# Exploring a minibinder for a YCII-related domain, one substitution at a time

The target is a YCII-related domain-containing protein from the Terrabacteria group.

Target sequence: MPAPPRQPDDNLGRSPPDHLTGDSEGTNNQMPTFMAIITYGDRAIRDTARPRHREYLQHLLDTGKLHESGPFTDDSGAAIVYRAADEAEARSLLENDPYSQDGALAESRLVEWNILFSSRA

Starting minibinder: SMKLELLKKLRKFVVEKVRYYDDKFDEALLAGKHDARSQYYFGMASYLADIVKEIEKLIKEEEAK

Every structure and binding effect described here comes from computation, with nothing measured.

## Round 1: D50P

The baseline, meaning the best design so far, begins as the starting minibinder. Its Asp50, in helix 2, only grazes the target's Arg52. Suppose D50P were introduced. What would happen to binding?

Prediction: It would probably weaken.

The variant finds no reliable docking position. Proline lacks the backbone NH that helical hydrogen bonding needs, so it likely distorts helix 2. Asp50 stays.

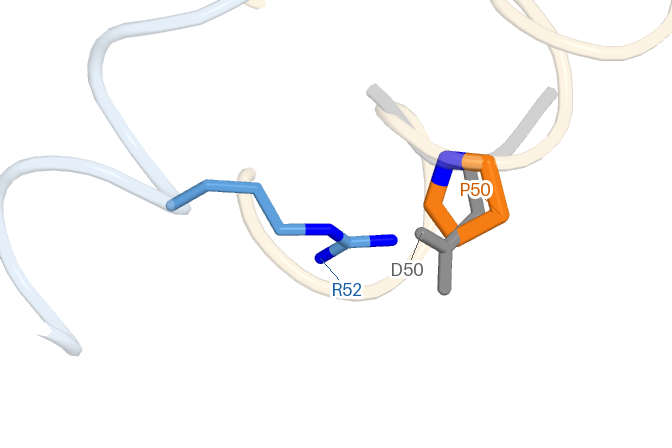
D50P laid onto the baseline's pose near Arg52, with the old side chain gray, the new one orange and target residues blue. Each close-up shows one of several predicted models, with close polar atoms joined by dashes; only those that persist from model to model count as bonds in the text.

## Round 2: D22N

Binder Asp22, in helix 1, rests against the target's Arg50 and forms a salt bridge with its Arg54. Would D22N make the binder better?

Prediction: Probably, yes, and by a wide margin.

Asn22 still touches Arg50, hydrogen-bonds to the backbone of target Asp47, and uses its own backbone to bond with Arg54. Binder Phe42 gains contact with target Pro51, and binder Arg19 with target Arg43, despite their like charges. An amide can donate a hydrogen bond where a carboxylate cannot, which may seat the helix better. D22N joins the baseline.

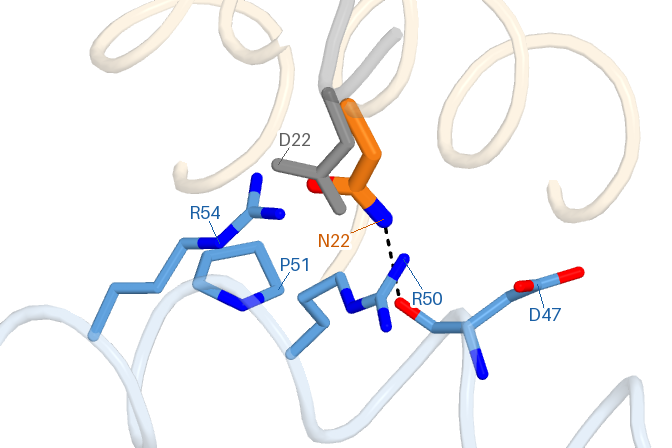
D22N with the target's Asp47, Arg50, Pro51 and Arg54.

## Round 3: F42Y

In helix 2, binder Phe42 lies against the target's Pro51 and Glu55. Does F42Y compromise binding?

Prediction: Yes, binding is compromised.

Tyr42 keeps Pro51 but loses Glu55. The added hydroxyl may make the side chain too long to settle between them. The baseline keeps Phe42.

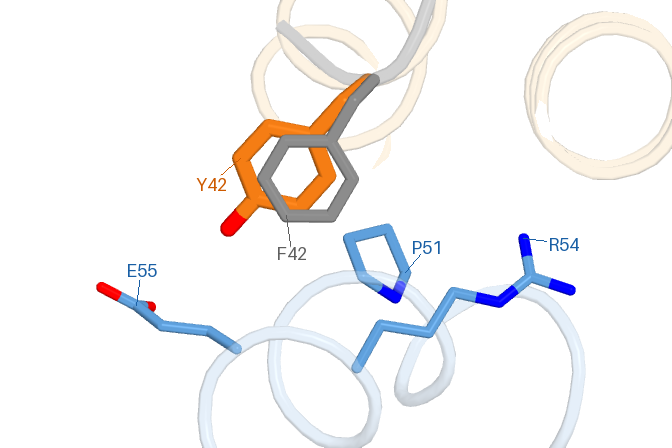
F42Y with the target's Pro51, Arg54 and Glu55.

## Round 4: R11Y

Arg11, in the binder's first helix, has no lasting contact with the target. Would the binder bind better or worse after R11Y?

Prediction: Better.

Tyr11 leans on the target's Ala44. A ring probably covers that small nonpolar side chain better than a flexible, charged arginine does. R11Y is carried forward.

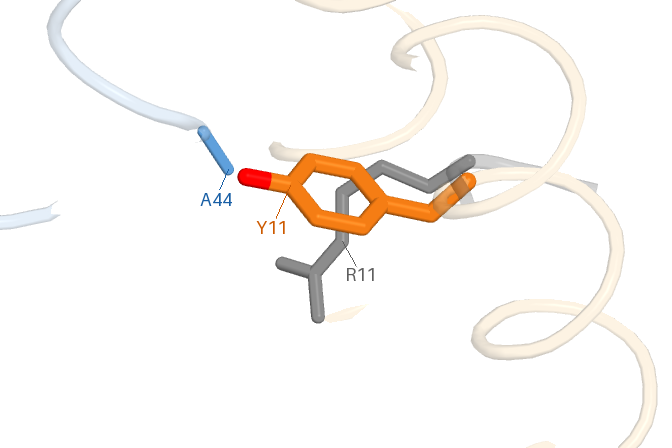
R11Y beside the target's Ala44.

## Round 5: A49K

Binder Ala49, in helix 2, nestles against the target's Thr48 and Pro51. Say we need a binder at least as good as the baseline. Does A49K clear that bar?

Prediction: No, it falls far short.

No dependable bound arrangement emerges. Lysine likely brings too much length to a snug spot, along with a charge that is costly to bury. Ala49 stays.

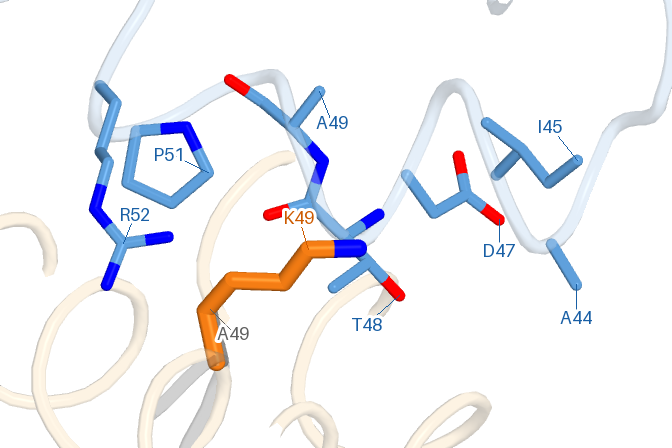
A49K laid onto the baseline's pose, among target residues including Thr48, Pro51 and Arg52.

## Round 6: V15T

Val15, on binder helix 1, touches the target's Ala44. What would happen to binding if V15T were introduced?

Prediction: It would probably weaken a great deal.

Thr15 still reaches Ala44, while binder Asp50 loses a salt bridge it makes in the baseline with target Arg52. The contacts hardly explain so large a drop. Threonine has valine's shape with a hydroxyl replacing a methyl, so the site may need a fully nonpolar group. Val15 is retained.

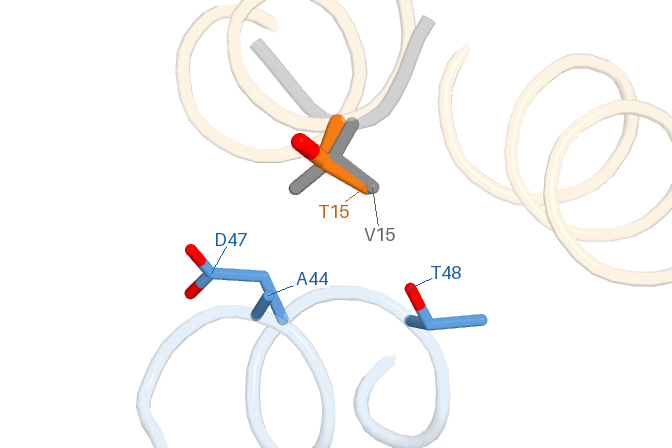
V15T with the target's Ala44, Asp47 and Thr48.

## Round 7: F42H

Binder Phe42 still sits against the target's Pro51 and Glu55. Would F42H improve the binder?

Prediction: Probably, yes.

His42 keeps both contacts and adds a hydrogen bond to Glu55. Its compact ring seems to place a donor within reach of the carboxylate, which the longer tyrosine did not manage. F42H enters the baseline.

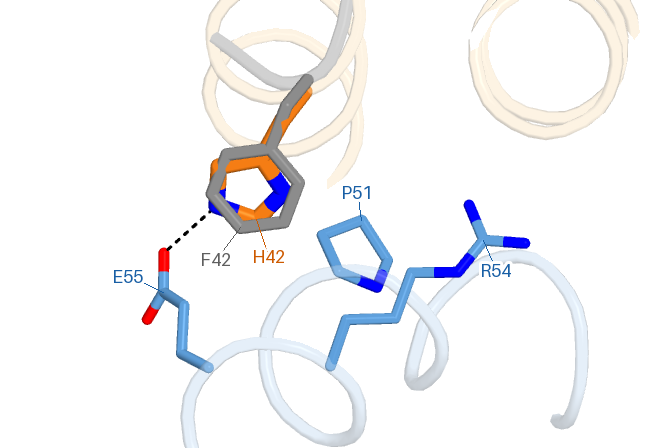
F42H with the target's Pro51, Arg54 and Glu55.

## Round 8: A49L

In the current baseline, binder Ala49 rests on the target's Thr48. Does A49L harm binding?

Prediction: Yes, severely.

Leu49 touches both Thr48 and Pro51, and binder Asp23 gains a salt bridge with target Arg50. But the binder's Tyr11, Asp50 and Val52 lose their respective target partners, Ala44, Arg52 and Thr48. Leucine probably acts as a wedge, making contacts of its own while shifting its neighbors away. The baseline is unchanged.

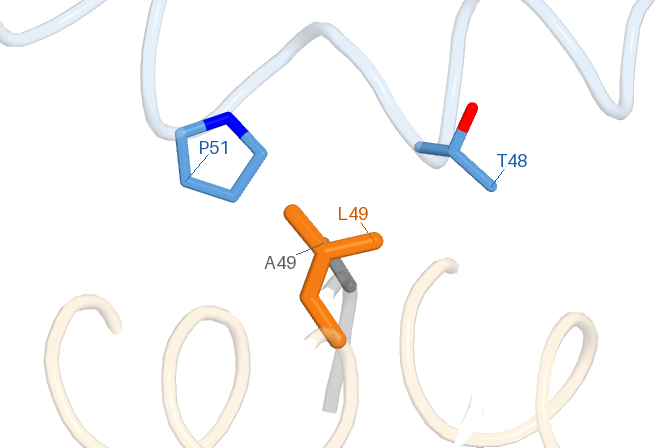
A49L with the target's Thr48 and Pro51.

## Round 9: A49V

Binder Ala49 is again the starting point, in contact with target Thr48. Is binding better or worse after A49V?

Prediction: Neither, it should be similar.

Val49 reaches Thr48 and Pro51. The binder's Asn22 gains packing against target Arg54, and its Asp23 pairs with target Arg50. In exchange, its Asp50 and Lys53 let go of target Arg52 and Thr48, respectively. Valine is shorter than leucine or lysine and apparently just fits. With no net gain, Ala49 stays.

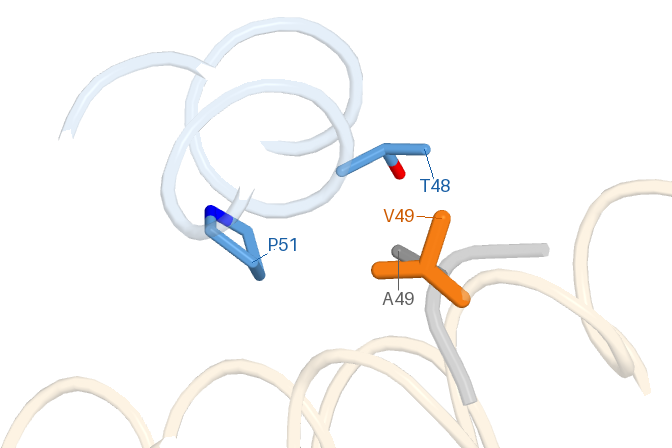
A49V with the target's Thr48 and Pro51.

## Round 10: D26A

Binder Asp26, in helix 1, forms a salt bridge with the target's Arg54. Is the D26A variant at least as good as the baseline?

Prediction: No, it falls well below it.

The binder no longer settles into a trustworthy pose. Alanine suits a helix, so the likelier cause is the missing carboxylate, which may anchor this end of the interface to Arg54. Asp26 is kept.

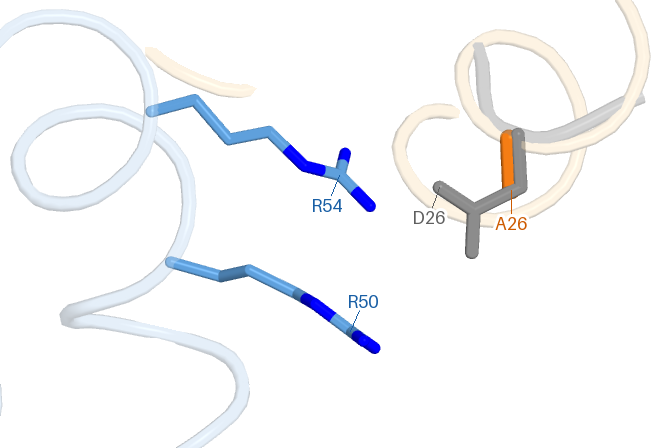
D26A laid onto the baseline's pose, near the target's Arg50 and Arg54.

## Round 11: D50A

Binder Asp50 makes a salt bridge with the target's Arg52. Suppose D50A were introduced. How would binding respond?

Prediction: Probably little change at all.

Ala50 has no persistent target contact, so the bridge appears dispensable, or is offset by alanine's preference for helices. This supports the idea that proline's problem here was the backbone. The baseline keeps Asp50.

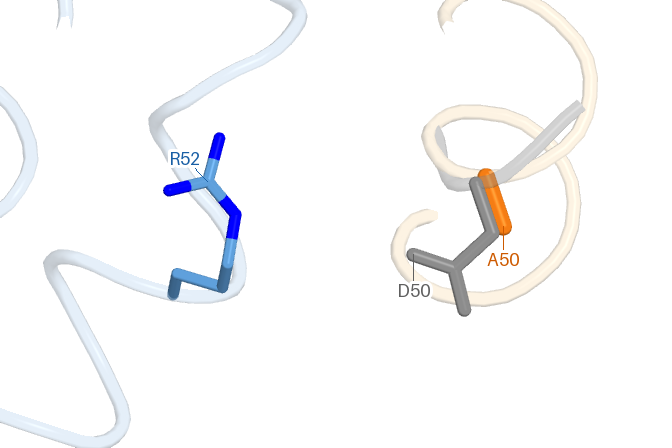
D50A near the target's Arg52.

## Round 12: F25E

In helix 1, binder Phe25 lies against the target's Arg54. Would F25E make for a better binder?

Prediction: Probably, yes.

Glu25 preserves the packing and adds a salt bridge to Arg54. Its methylene groups can lie along the arginine while its carboxylate meets the positive charge, likely reinforcing the neighboring Asp26. F25E becomes part of the baseline.

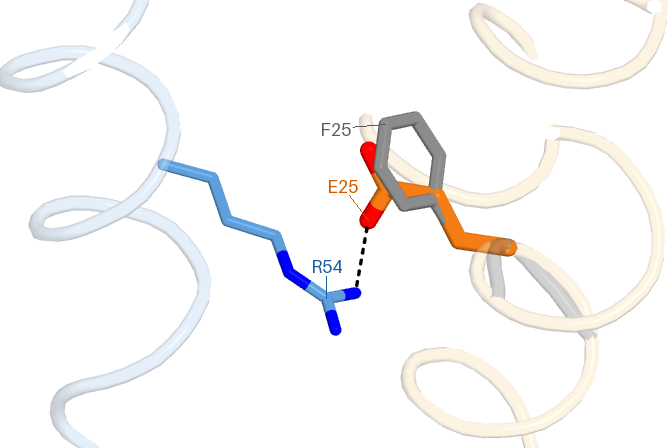
F25E beside the target's Arg54.

## Round 13: D50A with Glu25 in place

Binder Asp50 still pairs with target Arg52 in the updated baseline. Does D50A compromise binding in this setting?

Prediction: No, binding is essentially intact.

Ala50 again makes no stable contact. Binder Ser46 loses its hydrogen bond to Arg52, and binder Lys53 loses its salt bridge to target Asp102. The binder's Arg19 and Lys53 also end up near like charges, target Arg46 and Arg52. That all this costs so little suggests these polar contacts are secondary. Asp50 remains.

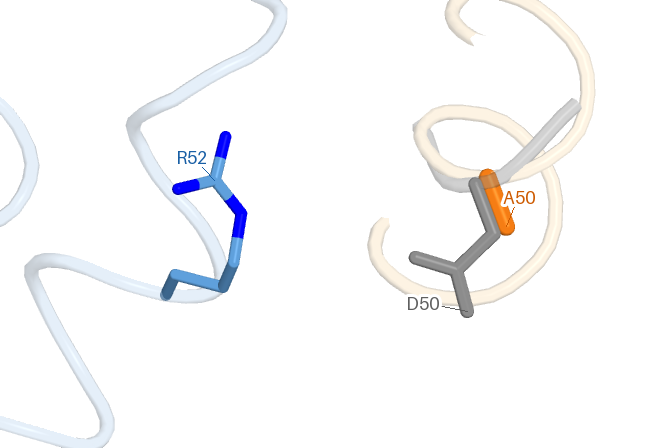
D50A in the Glu25 design, near the target's Arg52.

## Round 14: V18R

Binder Val18, in helix 1, only brushes the target's Asp47, Thr48 and Pro51. Would V18R leave binding better or worse?

Prediction: Much worse, apparently.

The variant yields no convincing complex. Although Asp47 offers an opposite charge nearby, arginine is probably too large for the gap. Light contact need not mean spare room. Val18 stays.

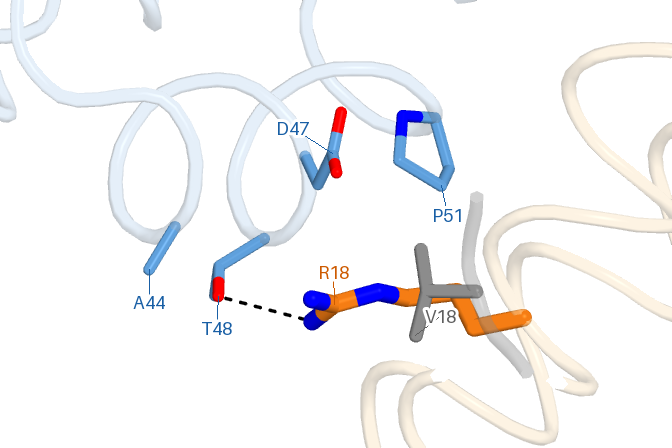
V18R laid onto the baseline's pose, with the target's Ala44, Asp47, Thr48 and Pro51.

## Round 15: V15A

Binder Val15 continues to rest on the target's Ala44. If we need to match the baseline or beat it, does V15A qualify?

Prediction: No, it misses by a long way.

Ala15 has no sustained contact with the target. Together with the threonine result, this suggests the position needs both valine's reach and its nonpolar surface. Val15 is kept.

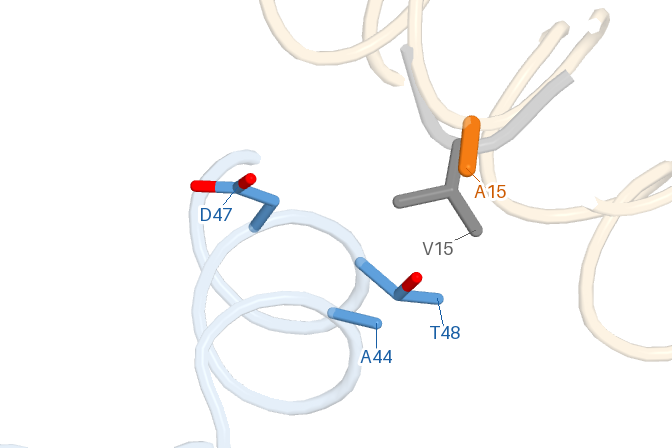
V15A with the target's Ala44, Asp47 and Thr48.

## Round 16: H42F

Binder His42 touches the target's Pro51 and Glu55, hydrogen-bonding to the latter. Suppose H42F restored the original residue. What would happen to binding?

Prediction: It would probably weaken sharply.

Phe42 holds only Pro51. Binder Asn22 and Ser46 lose their hydrogen bonds to target Arg54 and Arg52. New salt bridges link binder Arg19 to target Asp75 and binder Asp26 to target Arg50, though Arg19 also nears the positive target Arg46. The histidine's bond to Glu55 may help hold the wider interface in register. His42 stays.

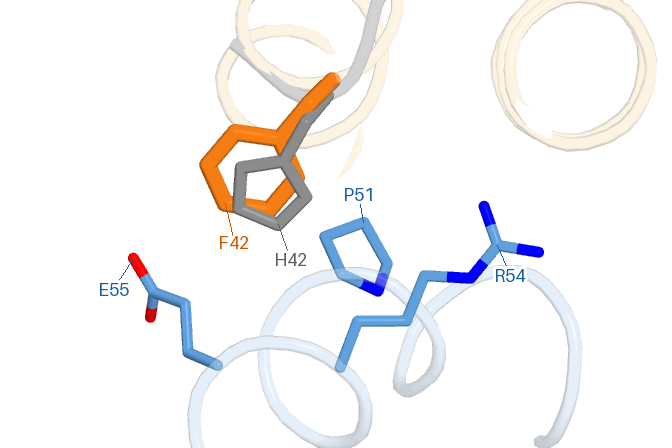
H42F with the target's Pro51, Arg54 and Glu55.

## Round 17: A45L

Binder Ala45, in helix 2, makes only glancing contact with the target's Pro51. Would A45L make the binder better?

Prediction: Probably not; it looks far worse.

Leu45 engages Pro51 no more closely. Binder Val18 and Asn22 gain contacts with target Asp47 and Arg50, but binder Tyr11 and Val15 both leave target Ala44, and binder Arg19 stops packing against Asp47. The extra bulk probably pushes helix 1 out of position. Ala45 is retained.

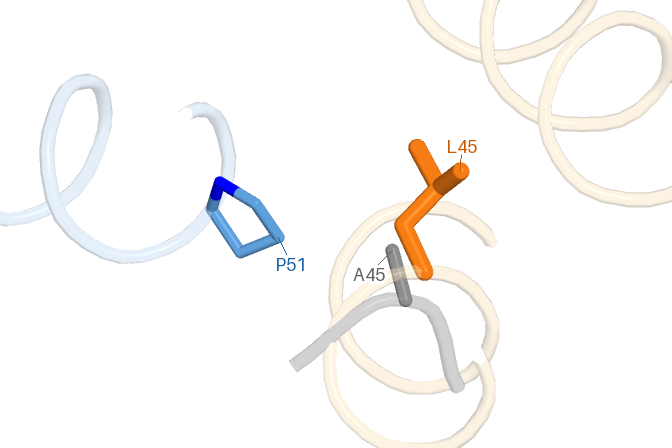
A45L beside the target's Pro51.

## What this target wants from a binder

The best design is the one from round 12, carrying R11Y, D22N, F25E and F42H. It is predicted to bind far better than the starting minibinder, and its interface is modelled with confidence.

Final sequence: SMKLELLKKLYKFVVEKVRYYNDKEDEALLAGKHDARSQYYHGMASYLADIVKEIEKLIKEEEAK

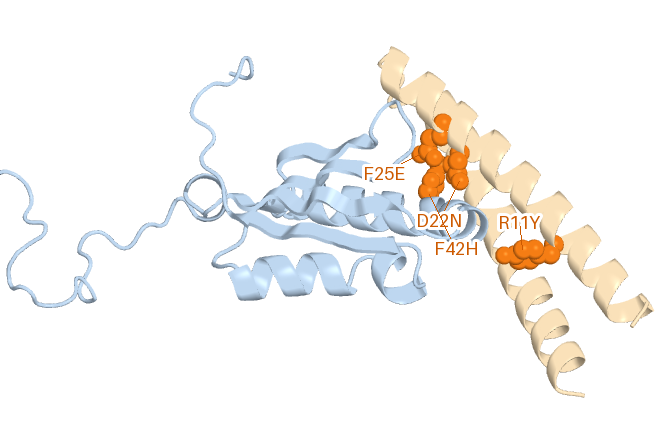
The whole final complex, with the target pale blue, the binder pale orange and the side chains that differ from the start as orange spheres.

The predictions favor nonpolar cover over the target's Ala44, supplied by binder Tyr11 and Val15. Position 15 tolerates neither the smaller alanine nor the more polar threonine.

Around the target's Arg54, they favor acidic side chains at binder positions 25 and 26. Position 22 does better with neutral asparagine, which can hydrogen-bond to the backbone of target Asp47. At binder position 42, histidine is the best ring tested, packing against target Pro51 while bonding to Glu55.

Facing the target's Thr48 and Pro51, the predictions favor compact side chains on the binder: valine at 18, alanine at 45, and alanine or valine at 49. Arginine at 18, leucine at 45, and leucine or lysine at 49 are all best avoided, as is proline at 50 in helix 2.

Finally, the modelled salt bridges are unequal. Binder Asp50 can give up target Arg52 at little predicted cost, whereas the pairing of binder Asp26 with target Arg54 is one to preserve.